# A nanobody interface on a Chloroflexota RCK domain

The starting design was a nanobody (VHH) modelled against a largely helical surface of an RCK N-terminal domain-containing protein from Chloroflexota. All structures and binding outcomes described here came from computation rather than experiment.

Target sequence: MRILIFGSYNIKLFSHVFDFDDHDVFLLLSKDEKSRYNNLIEKCESNFFNFSNFSDIDFSEFDKFDLFIVSSGNDSVNSLFIHRLDQIYPDHRKIVFIKDSQFAELQRDFGFNVVSSDEILRENIIDILGGLIDE

Starting nanobody: QVQLVESGGGLVQPGGSLRLSCAASGSTFSSLFLGWYRQAPGEQRESVASMTVDGTTNYADSVKGRFTISRDNAKNTVALQMNSLKPEDTAVYYCHAFDLGSEKAAQYWGQGTQVTVSS

In silico complex, binder last:
Amino acid sequence: MRILIFGSYNIKLFSHVFDFDDHDVFLLLSKDEKSRYNNLIEKCESNFFNFSNFSDIDFSEFDKFDLFIVSSGNDSVNSLFIHRLDQIYPDHRKIVFIKDSQFAELQRDFGFNVVSSDEILRENIIDILGGLIDE
Amino acid sequence: QVQLVESGGGLVQPGGSLRLSCAASGSTFSSLFLGWYRQAPGEQRESVASMTVDGTTNYADSVKGRFTISRDNAKNTVALQMNSLKPEDTAVYYCHAFDLGSEKAAQYWGQGTQVTVSS
């Protein structure tokens, strides 16, 4: 598959889901992330942007990708990216990571595939801690 | 704190138009993720339209091509232009904002305005 990954949030977890070498992985990272991920940058095609200039991202070249993974670690930036993608490529497969559980529900209301760390953590706390307290 | 006040609801015939307006006060309007929701009696609240901080819009399939969300940052208002109204659009319409500009994310709801589409 041809996969675009926007941002580095959870990027090591993605390598446990699929082997980056079995796909054409393209990394779109902020300039601040450049030094942190040198090994991945050497193995994957990559480009860099500045958060203050989100409009500098050229979405017109993204038609070739089969899957978009939107995971910058910033809910506002991720919502901008996924909504821009959907406007241009409504039928392309895409997933977004939204930390805040209420904001994640809002994004799902508009049909996006959303993973929320706050939802997952809350469920685990209820299951594990709630069971211990109820003893 | 953000306060939201809707206006522009009313009774309209099928095929007619209404424009809802929502005035926001209290917070930095330009940092808000804005939306309109609706709820018919006995139904769950459903999304209608949304707008990101940079003006990118999204619509529920049931209203695409008929409804238009817009924002006016100078007046701190968000509007919903509703055209070609149908009886199934009858609902209480709620203005909604999610404040993405603070460390503590918060959402706000208006009181709602009734839209009735009936012959």

Residues are numbered sequentially along each chain, not by an antibody scheme. The binder's CDR2 lay against target L80, H83, R84, Q87 and F110, while F33 in CDR1 spanned target H83 and F103. In CDR3, H96, F98 and L100 together covered target S76, Q102, F103 and L106. The framework also took part, with Y37 and S47 forming hydrogen bonds to target D109. Each variant was built on the best design so far, termed the baseline, and compared with it.

## The CDR2 contacts

The first edit, V53P, replaced a CDR2 valine that rested against target L80. Predicted binding worsened, and valine was retained. The variant could not be placed reliably on the target, but proline restricts the backbone and lacks an amide hydrogen, so it may have distorted the loop.

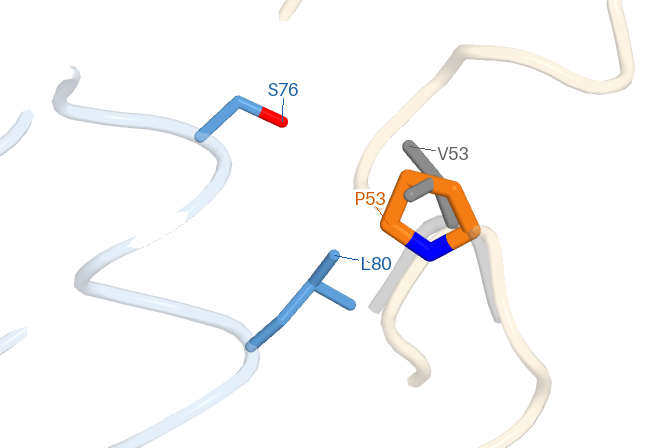
V53P is shown with the old side chain in gray, the new one in orange, and target S76 and L80 in blue. Dashes in these pictures mark polar contacts in a single prediction; the text goes by what most predictions agree on, which may be fewer bonds.

N58K altered a CDR2 asparagine that touched target F110. In the model this edit seemed favorable to binding, and it entered the baseline. The lysine kept F110, reached target F112 and formed a salt bridge with target D86. It probably suited the site because its methylene groups could lie against aromatic rings while its amine met the acid.

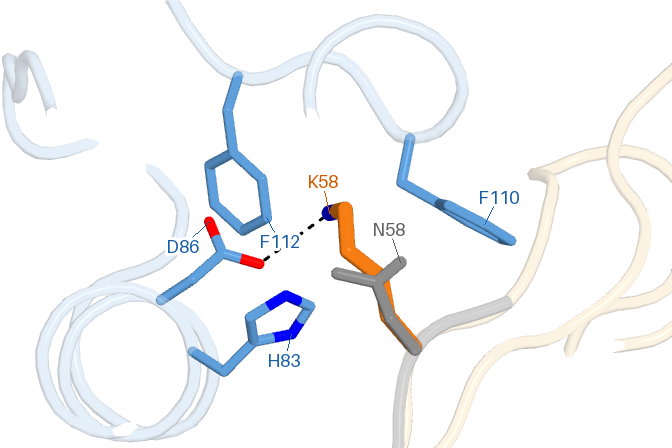
N58K is shown beside target H83, D86, F110 and F112.

K58R exchanged that lysine, with its contacts to target D86, F110 and F112, for another cation. Carrying arginine, the binder was severely impaired in predicted binding, so lysine stayed. No dependable pose emerged. Charge alone was apparently insufficient, and the broad guanidinium group may have fitted poorly where the compact amine had sat.

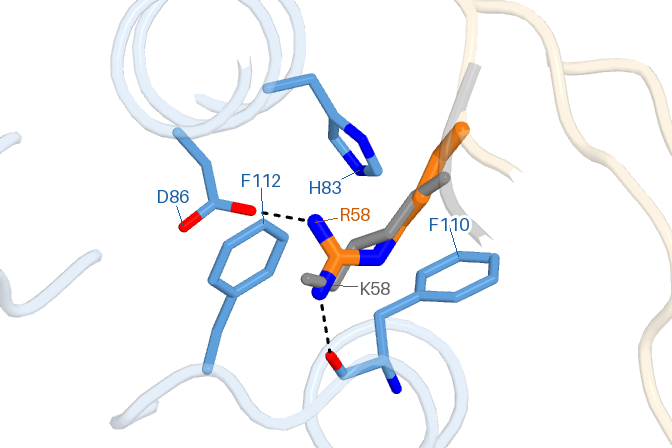
K58R is shown with target H83, D86, F110 and F112.

## CDR3 and the CDR2 edge

F98Y added a hydroxyl to the CDR3 ring that lay against target Q102, F103 and L106. The model suggested that this left affinity about where it was, and the edit was not adopted. Tyrosine preserved those contacts and added a hydrogen bond to target D100, whose benefit may have been offset by the cost of removing water from the polar groups.

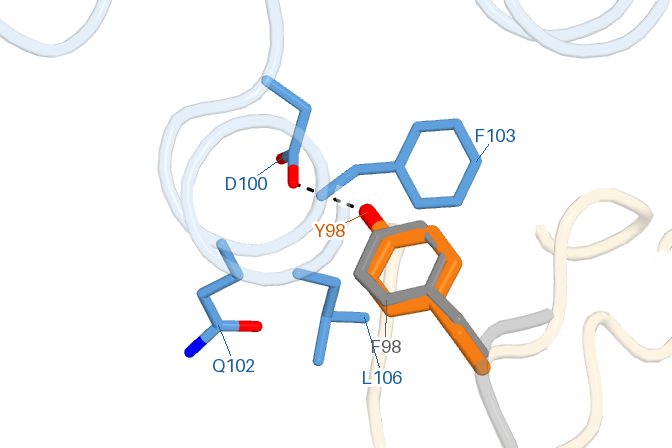
F98Y is shown among target D100, Q102, F103 and L106.

T56S removed a methyl group from a CDR2 threonine in contact with target H83, R84 and Q87. Relative to the baseline, it made the nanobody a poorer predicted binder and was discarded. Serine still touched H83 and hydrogen-bonded to Q87, but no longer met R84. So small a side chain may have supported this edge less well.

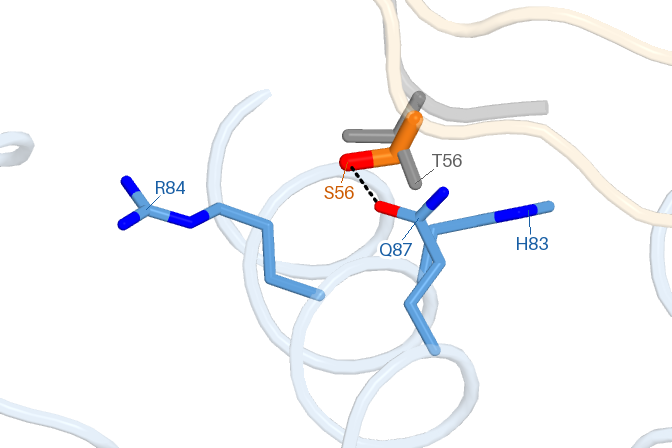
T56S is shown next to target H83, R84 and Q87.

The next edit considered was K104P, at a CDR3 lysine with no persistent target contact. Computed affinity was raised, and the proline joined N58K in the baseline. It made no lasting contact either, but binder F33 and Y37 gained packing against target L106, while F33 left target Q107. Proline may have acted indirectly by favoring a suitable loop shape.

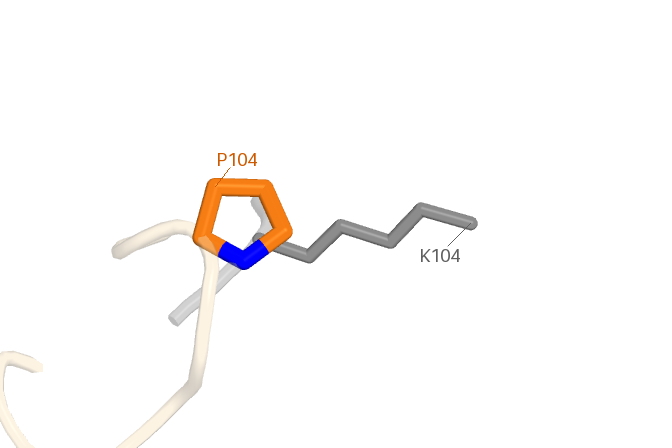
K104P is shown with no target residue near enough to be drawn.

T52Y/D54M changed two CDR2 residues, which touched target H83 and L80, respectively. Predicted binding worsened sharply, and neither edit was kept. The variant had no well-defined placement. The larger side chains may have crowded the helix, or the loss of an acid near target R84 may have mattered, but the two effects could not be separated.

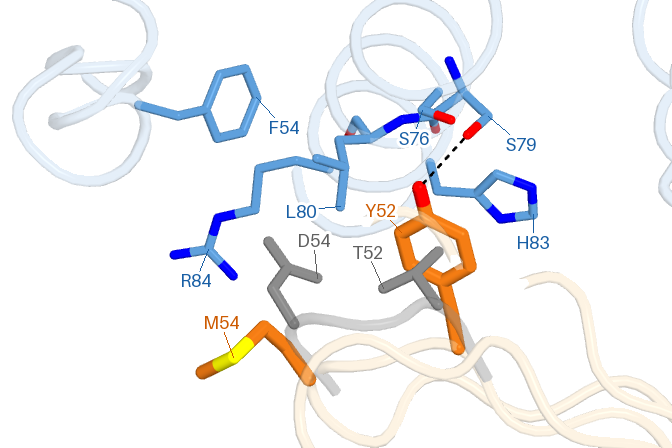
T52Y/D54M is shown with nearby target residues, including S79, L80, H83 and R84.

A106P replaced a CDR3 alanine that lacked any consistent target contact. Placed in the baseline, it appeared unfavorable to modelled binding and was dropped. The proline also stayed off the target. Binder Q107 gained a hydrogen bond to target Q102, but binder Y37 lost target D109 and binder H96 lost target L106, suggesting that this backbone restraint shifted how the nanobody sat.

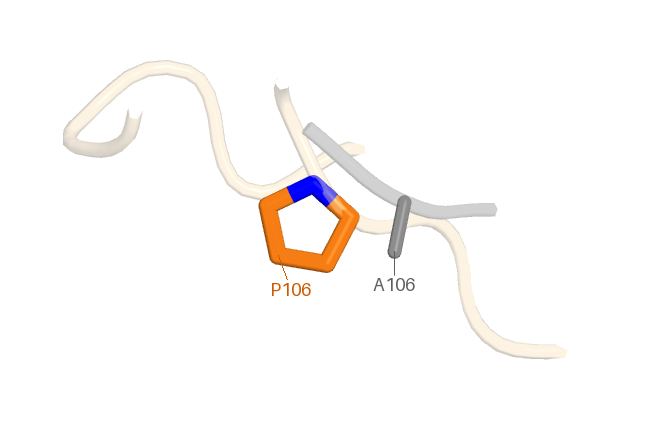
A106P is shown without target residues, none being close enough to draw.

T57A/A105I combined edits at a CDR2 threonine that grazed target Q87 and a CDR3 alanine that brushed target D100 and Q102. With both, the binder was impaired in predicted binding, and the baseline stood. A57 made no stable contact, whereas I105 met target D75 and D100. Binder Q107 again bonded to target Q102, but binder Y37 and S47 lost their hydrogen bonds to target D109. Those losses, or a hydrocarbon placed against acids, could explain the result, although neither edit was tested alone.

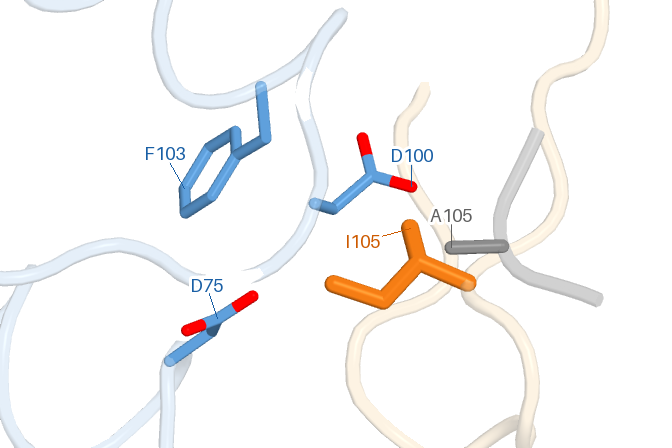
A105I is shown beside target D75, D100 and F103.

T56N/H96Y altered the CDR2 threonine lying against target H83, R84 and Q87, and the CDR3 histidine on target L106. The model put affinity higher than before, and both edits were carried forward. N56 touched only H83, and Y96 stayed on L106. In the framework, R45 gained packing against target L106 and a salt bridge to target D109, to which binder S47 gained a hydrogen bond. Binder F33 and Y37 left L106, and Y37 lost its hydrogen bond to D109. This exchange of partners may have driven the gain, which cannot be assigned to either edit.

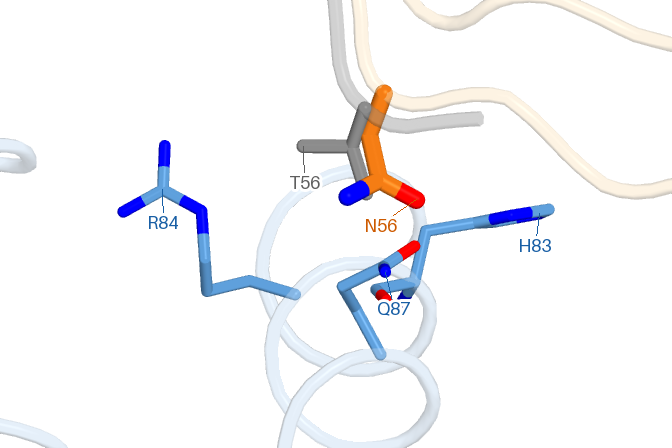
T56N is shown with target H83, R84 and Q87.

## The hydrophobic patch and its margins

L100I replaced a CDR3 leucine that contacted target D75, S76 and F103. It made the nanobody a far poorer predicted binder than the baseline, so leucine remained. Isoleucine reached only S76. The salt bridges from binder R45 to target D109 and from binder E103 to target K99 disappeared, as did the contact of binder A105 with target D100. Branching closer to the backbone probably spoiled the local fit and displaced the loop.

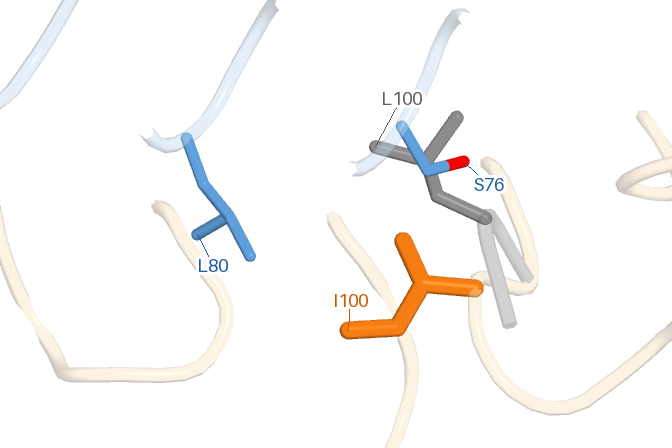
L100I is shown near target S76 and L80, with the old binder laid onto the new pose.

Next came K58I/Y96V, affecting the lysine that engaged target H83, D86, F110 and F112 and the tyrosine on target L106. Expected affinity was greatly lowered, and the pair was rejected. No trustworthy arrangement of the complex was obtained. Isoleucine cannot form a salt bridge and valine has less reach than tyrosine, so either edit could have contributed.

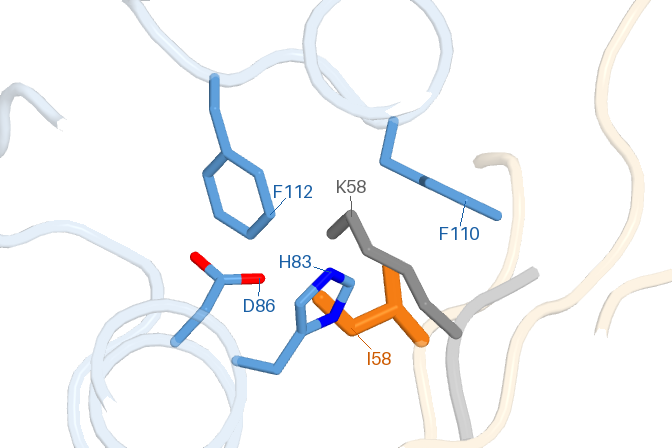
K58I is shown among target H83, D86, F110 and F112.

F98D substituted an acid for the CDR3 ring covering target Q102, F103 and L106. Computed binding worsened greatly, and phenylalanine was kept. The variant found no convincing bound position. Since tyrosine had been tolerated here, the likely causes were the loss of the ring and the placement of a charge against nonpolar side chains.

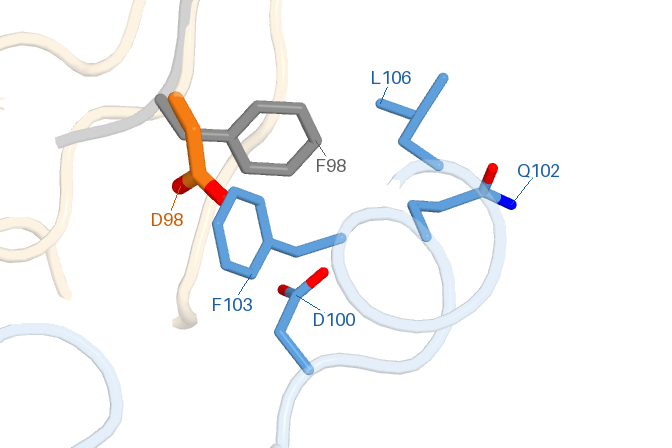
F98D is shown with target D100, Q102, F103 and L106, the variant laid onto the earlier design's pose.

F33V/L100R changed the CDR1 ring on target H83 and F103 together with the CDR3 leucine on target D75, S76 and F103. The pair seemed highly unfavorable to predicted binding and was not retained. Its placement was too uncertain for contacts to be read. Both edits may have removed nonpolar cover from F103, although their shares remained unknown.

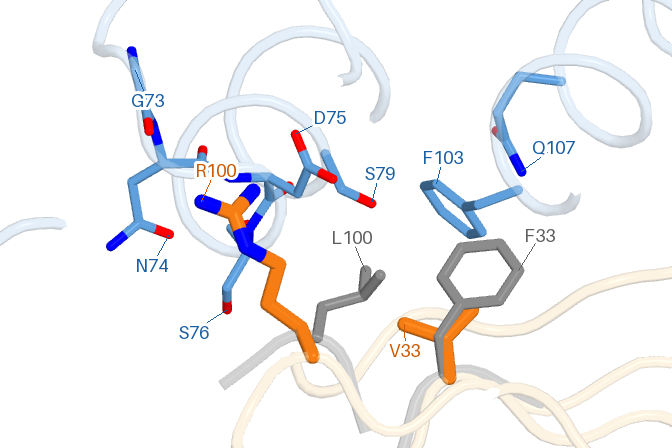
F33V/L100R is shown laid onto the earlier design's pose, near target residues including D75, S76, S79 and F103.

Y96R replaced the CDR3 tyrosine that rested on target L106. Carrying this edit, the binder was impaired in modelled binding, and tyrosine stayed. Arginine kept L106 and formed a salt bridge to target D109, while binder F33 regained L106 and binder Y37 regained D109. However, binder R45 lost both target residues, and binder S47 lost its hydrogen bond to D109. The new arginine probably competed with R45, replacing an interaction instead of adding one.

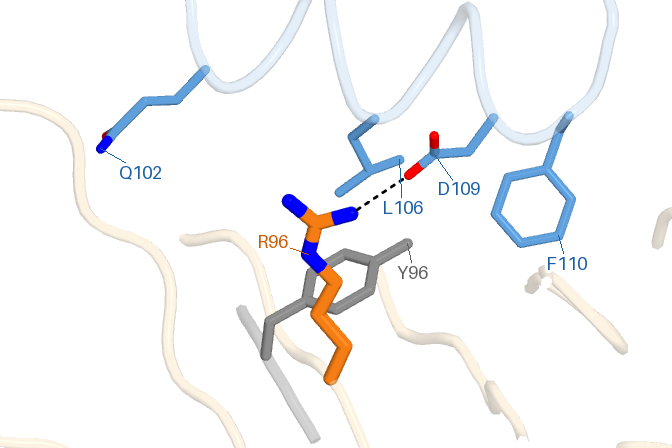
Y96R is shown beside target Q102, L106, D109 and F110.

## The assembled interface

The best design carried T56N/N58K/H96Y/K104P. Its predicted binding was far better than that of the start, although the interface was modelled with only moderate confidence.

Final nanobody: QVQLVESGGGLVQPGGSLRLSCAASGSTFSSLFLGWYRQAPGEQRESVASMTVDGNTKYADSVKGRFTISRDNAKNTVALQMNSLKPEDTAVYYCYAFDLGSEPAAQYWGQGTQVTVSS

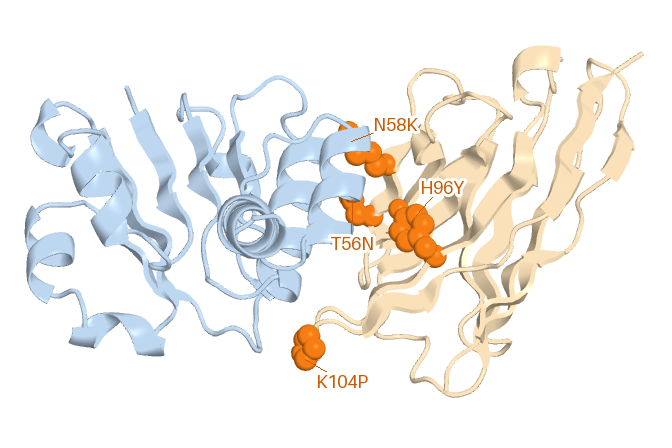
The whole final complex is shown with the target in pale blue, the binder in pale orange, and side chains that differ from the start as orange spheres.

The predictions favored a binder that covered target F103, L106 and F110 with nonpolar groups and paired with the surrounding charges. On the binder, this meant an aromatic ring at 98, leucine at 100, and lysine at 58 to meet both target D86 and the neighboring rings. Proline was favored at 104, apparently indirectly. Support for binder F33, N56 and Y96 came only from paired edits, except that tyrosine outperformed arginine at 96. Salt bridges from binder R45, D54 and E103 to target D109, R84 and K99, respectively, completed the modelled interface.

The predictions disfavored proline at binder positions 53 and 106, serine at 56, an acid at 98, and joint enlargement of 52 and 54. Even the conservative edits K58R and L100I carried large predicted penalties, suggesting that this surface requires the appropriate side-chain shape as well as the appropriate charge or hydrophobicity.